Mutating a minibinder against a Lentzea META domain-containing protein

Target, possibly one domain of the full protein: MRELEGAWTVDGLVADGDVSPLPAGVKATISFEEGRIHVHGGCNSGSADGCEVDGRTITFGPLVSTLMLCGPDEMAVEHAVFTVLGRGEVTYRVDGEAVTLTNAEGAGLRLRR

Starting binder, 65 residues: GPPGELTVTIVSHSGKVSVDVEVEGVEDPEVVRKLLEVLLARVIAINPDNEEAIQQVRDMIAKYA

Modelled complex:
């Protein structure tokens, strides 16, 4: 819990065990505070209440976000970000200064401070 | 600036994923339809077995055809 608090930059998209960088110029972030997760997916932003950590599992309630149109790179990044988070449950792993979130489908996000 | 936006709630209570959509600040039906097409792709990607949510978004798209 404490190790996750605060703001994180998404610096990689995890799929099939591979980590890909974000396209140049696209910024995505996740923050955890006061039982809430806040997400900026590259274009749109959202949040969910009821964010709890049990062991290495993070769960959270309904994700509410905007959906507006941006360029294709921003839309692609946000699609990946919100798809990872869309079922309200991820596990995390600490690798040095990085944290990787992974859902049950194997998609994930690499985070750095 | 952006042409407009939807506000979307994805609900995953009791293992079900459902979608609640509110249209805000967008009056052009073609823009709303494009946003709903993006939402449809997202809902499918999140859970392709959620037939109720997928059909809900398809019904909304048909409304703006």
């Amino acid at each position: 819990m404490r190790e996750l608090e605060g703001a994180w930059t998404v610096d990689g998209l995890v799929a099939d065990g591979d980590v890909s960088p974000l396209p140049a110029g696209v910024k995505a972030t996740i923050s955890f505070e006061e039982g809430r997760i806040h997400v900026h997916g590259g274009c749109n932003s959202g949040s969910a209440d009821g964010c709890e950590v049990d062991g290495r599992t993070i769960t959270f309630g309904p994700l509410v976000s905007t959906l507006m149109l941006c360029g294709p790179d921003e839309m692609a990044v946000e699609h990946a970000v919100f798809t990872v988070l869309g079922r309200g449950e991820v596990t995390y792993r600490v690798d040095g200064e990085a944290v990787t979130l992974t859902n049950a489908e194997g998609a994930g996000l690499r985070l750095r401070r | 600036g952006p042409p407009g936006e939807l506000t979307v709630t994805i609900v995953s209570h009791s293992g079900k994923v459902s979608v609640d959509v509110e249209v805000e600040g967008v009056e052009d039906p073609e823009v709303v339809r494009k946003l709903l097409e993006v939402l449809l792709a997202r809902v499918i990607a999140i859970n392709p077995d959620n037939e109720e949510a997928i059909q809900q978004v398809r019904d909304m798209i048909a409304k703006y055809a």

The site centred on a target strand, L63 to L67, flanked by P62, M68 and L69, plus a helix carrying M75, E78, H79, F82, T83 and G86, followed by R87. The binder's first strand paired with the target strand through backbone hydrogen bonds, while its first helix reached from L69 across to R87. Nothing was measured experimentally; all structures and binding effects are computational predictions.

Each mutant was compared with the parent sequence, meaning the best design so far. Mutated positions always belong to the binder.

The first mutant combined L39W and I46Y. L39 rested on target L67, while I46 touched target G86 and made a backbone hydrogen bond to R87. The binder was predicted to bind far worse than the parent sequence, and no reliable complex emerged. The rings may have been too bulky, though either mutation could have been responsible.

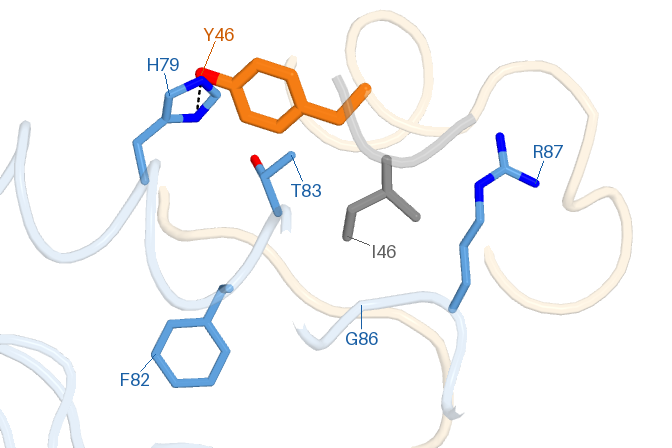
I46Y near target F82, T83, G86 and R87, with the old side chain gray, the new one orange and target residues blue. These views use one predicted model apiece and draw its polar contacts as dashes; the discussion ignores those that don't recur across predictions.

V38F changed a helix valine that lay against target L67. The modelled interaction was weaker than that of the parent sequence. F38 touched target L69 and M75 instead, while binder S12 gained a hydrogen bond to the G86 backbone and binder R42 reached F82. Despite these additions, the ring probably disturbed how the helix sat.

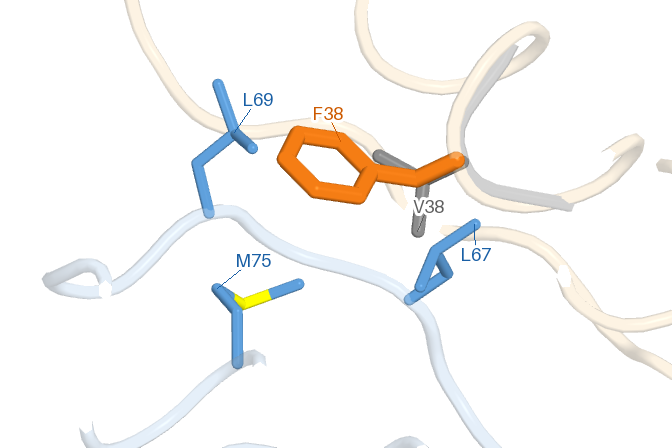
V38F with target L67, L69 and M75.

T9S removed a methyl group from a strand residue touching target V64. Predicted engagement was essentially unchanged. Serine only brushed V64 and S65, suggesting that the methyl contributed little, and the mutation was not kept.

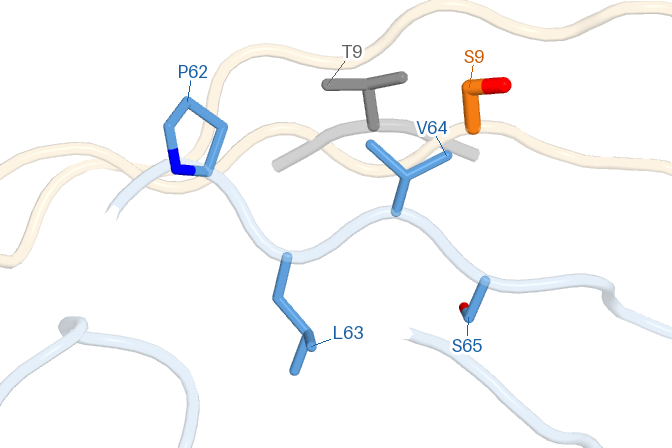
T9S beside target P62 to S65.

V8L lengthened a strand residue that touched target L67 and paired with the S65 backbone. Computed affinity decreased. Leucine still reached L67, but the backbone hydrogen bond was gone. Valine's compact, beta-branched shape suits strands and may have let these two sit closer.

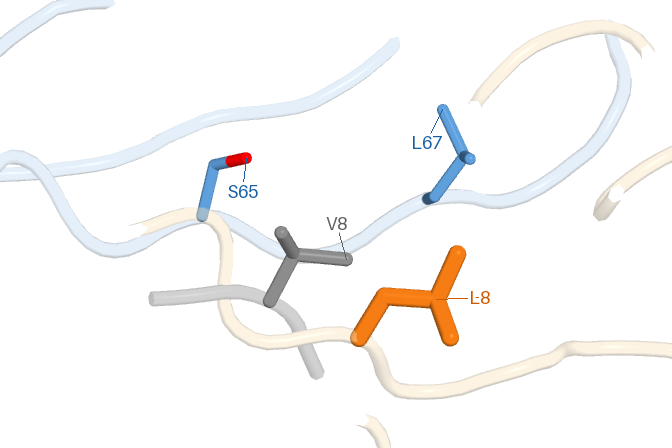
V8L with target S65 and L67.

E5N and L6A came together. E5, in a loop, lay against target T66 and M68, and L6 met L67 through both side chain and backbone. The pair seemed to hurt predicted binding badly. N5 had no lasting contact, A6 hardly reached L67, and binder R42 shifted from target E78 and H79 toward S65 and F82. Loosening this end of the strand apparently let the binder slide.

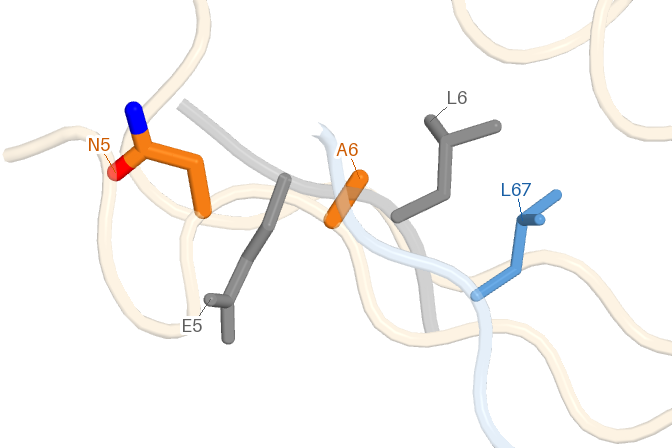
L6A and E5N near target L67, with the old binder overlaid on the new pose.

Next were V11K, at a strand residue touching target P62, and I46V, at the contact with G86 and R87. Predicted binding strength shrank sharply, and the binder could not be placed reliably. Both mutations could have reduced hydrophobic contact, and their effects were not separated.

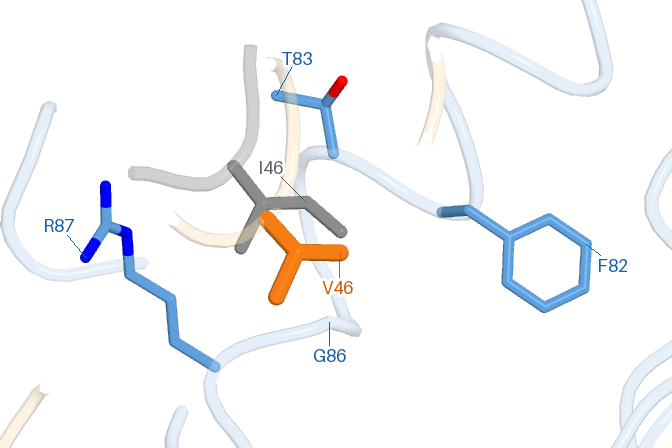
I46V with target F82, T83, G86 and R87.

I46E altered that same G86 and R87 contact on its own. The binder was expected to bind far worse, with no dependable docking arrangement. Glutamate might look like a partner for R87, but glycine leaves an exposed patch of backbone that a hydrophobic side chain probably covers better than a charge does.

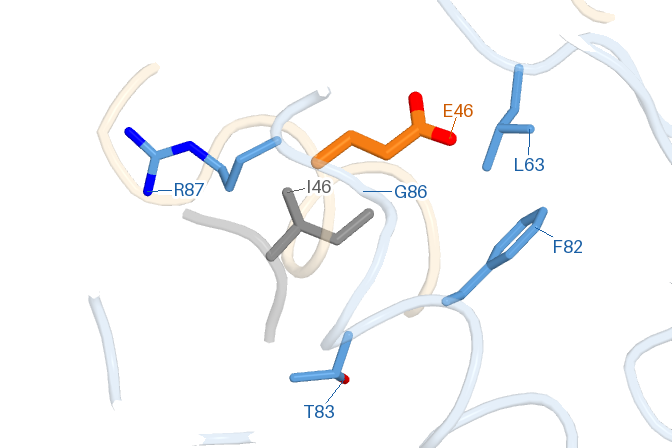
I46E with target L63, F82, T83, G86 and R87.

A41E added a charge at a helix position that only grazed target H79. The computed interaction roughly matched that of the parent sequence, which was retained. Glutamate also just skimmed H79, so this position probably lay outside the working interface.

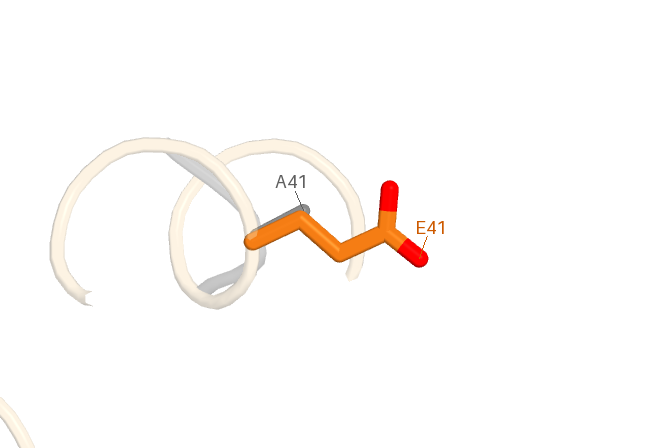
A41E, with no target residue close enough to be drawn.

V38Q put a polar side chain at the helix's contact with target L67. Predicted engagement waned greatly. Q38 made only glancing contact with L69 and M75, and binder R42 traded its packing on E78 and H79 for F82. An amide likely suited this greasy patch poorly.

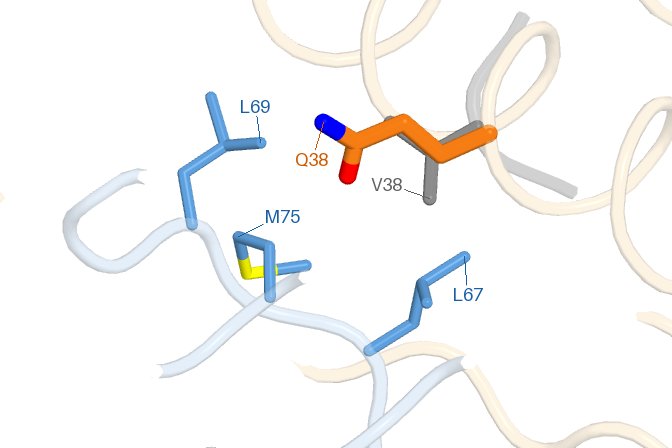
V38Q with target L67, L69 and M75.

L6F replaced the leucine that both lay on target L67 and paired with its backbone. Modelled affinity fell steeply, and no trustworthy complex formed. Hydrophobicity alone was apparently insufficient, perhaps because a rigid ring could not fit beside the paired strands.

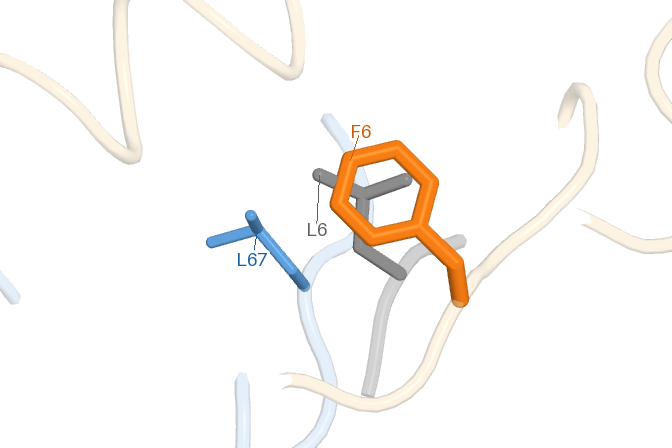
L6F beside target L67.

T9Y and S12E changed two strand residues, the first touching target V64 and the second hardly reaching R87 and G88. Together they seemed to hurt predicted binding. Y9 stayed on V64, and E12 lay against R87 without forming a salt bridge. These contacts did not explain the decline.

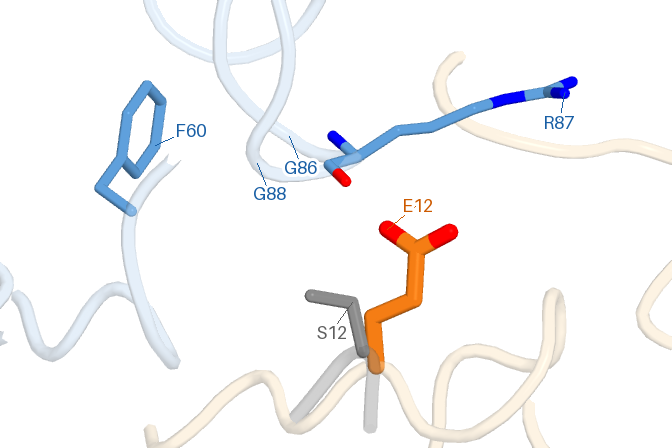
S12E with target F60, G86, R87 and G88.

R42I was paired with I46K. R42 lay against target E78 and H79 and formed a salt bridge with E78, while I46 covered G86. Computed binding strength dropped heavily, leaving no credible placement. Losing the salt bridge or putting a positive charge near R87 could each have contributed.

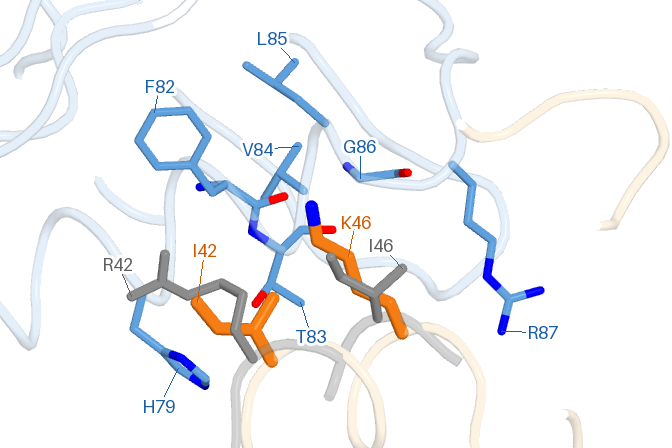
I46K and R42I near target H79 and F82 to R87, with the mutant overlaid on the earlier design's pose.

S12Q and L35W changed the serine at the fringe of target R87 and G88 and a helix leucine resting on M68 and L69. The binder was predicted to bind much worse. Q12 now paired with the L63 backbone, and W35 touched L67 and L69. Since binder I10 had been the partner of L63, the strand may have slipped out of register.

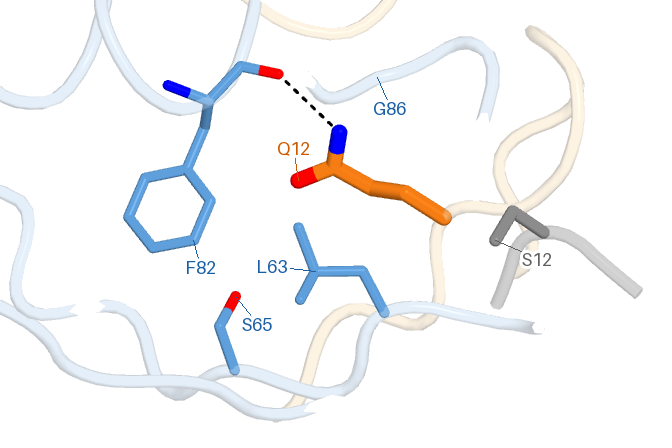
S12Q with target L63, S65, F82 and G86, with the old binder overlaid on the new pose.

N47Q lengthened a loop residue that touched target R87 and hydrogen bonded to it. The modelled interaction was stronger, and this mutant became the parent sequence. Q47 stayed against R87 without the hydrogen bond, while binder V17 gained contact with R87 and binder I46 with T83. The extra methylene may have let this end settle more snugly.

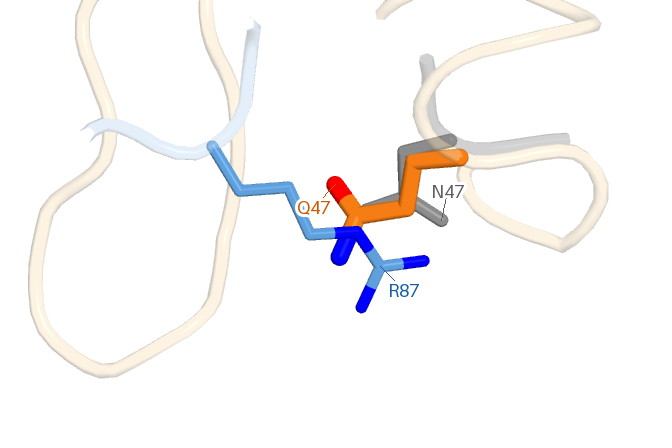
N47Q beside target R87.

V38A trimmed a valine that, in the new parent sequence, only brushed target L67, L69 and M75. Predicted engagement fell away sharply, with no reliable complex. Since phenylalanine and glutamine had also done worse, valine probably supplied the hydrophobic volume needed to seat the helix, despite its light contact.

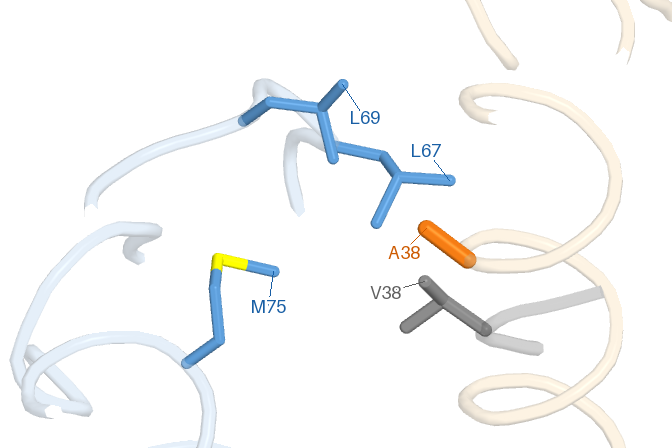
V38A with target L67, L69 and M75.

V31Y and K34E changed two helix residues, the first without lasting target contact and the second just grazing target L69. Computed affinity increased, and both mutations joined Q47 in the parent sequence. Y31 lay on L69 and hydrogen bonded to its backbone, E34 also rested on L69, and binder T9 gained P62. Enclosing L69 plausibly helped, though neither mutation was tested alone.

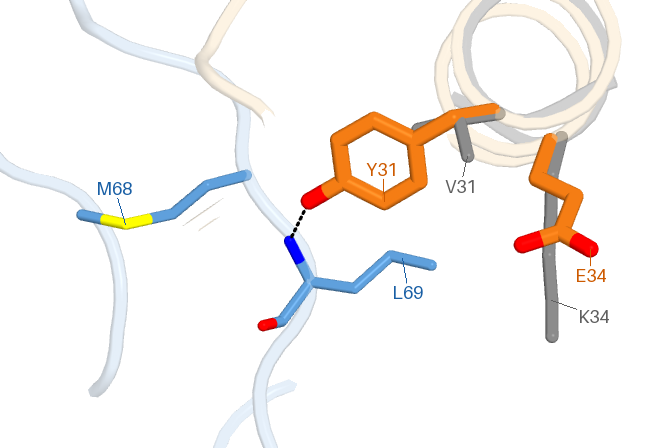
V31Y and K34E with target M68 and L69.

Y31V and Q47N restored the starting residues at the contacts with target L69 and R87, leaving E34 in place. This seemed to hurt predicted binding severely. V31 lost touch with the target, and although N47 regained its hydrogen bond, binder T9, V17 and R42 lost P62, R87 and F82, respectively. E34 alone evidently could not sustain the gains.

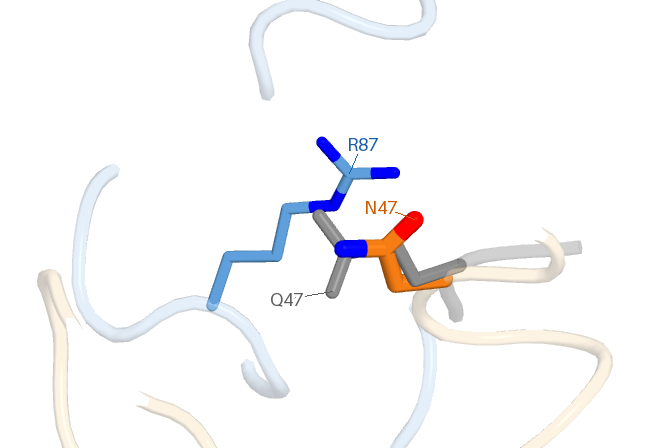
Q47N beside target R87.

V8S made a polar residue of the valine that touched target L67 and paired with S65. Expected binding strength shrank greatly. Serine kept the backbone pairing and added a hydrogen bond to S65, but the L67 contact disappeared, as did binder E5's contacts with T66 and M68 and T9's with P62. The new bond probably could not replace hydrophobic packing.

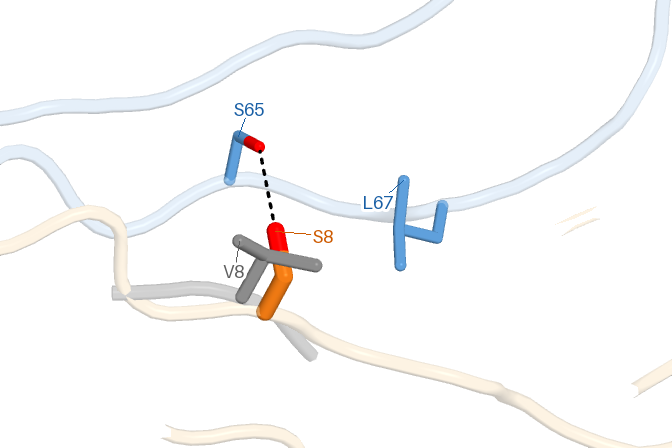
V8S with target S65 and L67.

The best design carried V31Y, K34E and N47Q. It was predicted to bind far better than the start, with a confidently modelled interface.

Final binder: GPPGELTVTIVSHSGKVSVDVEVEGVEDPEYVRELLEVLLARVIAIQPDNEEAIQQVRDMIAKYA

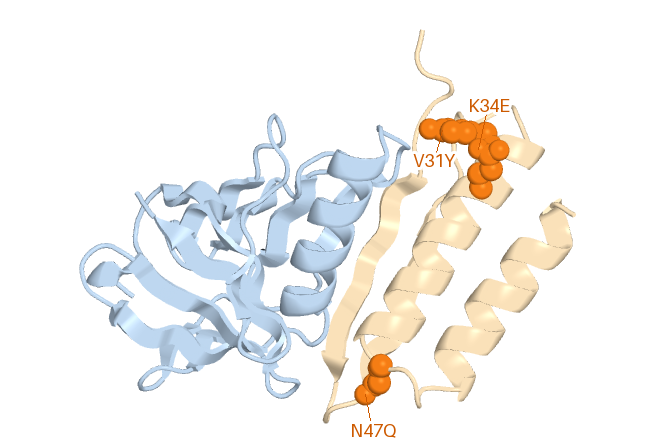
The final complex, with the target pale blue, the binder pale orange and side chains that differ from the start as orange spheres.

For this target, the predictions favor a binder strand whose residues 6, 8 and 10 pair with the backbone of target L67, S65 and L63, with leucine at 6 and valine at 8 covering L67. On the binder helix, they favor valine at 38 and isoleucine at 46, the latter over target T83 and G86. L35 and the R42 salt bridge to target E78 also belonged to the best interface, though neither was mutated alone. At the ends, they favor Y31 with E34 around target L69, and glutamine at 47 against R87.

Positions 9 and 41 tolerated serine and glutamate, respectively. The predictions argue against extra bulk at 6, 8 or 38, trimming 38, polar side chains at 8 or 38, a negative charge at 46, and giving up hydrophobic fit to gain a hydrogen bond.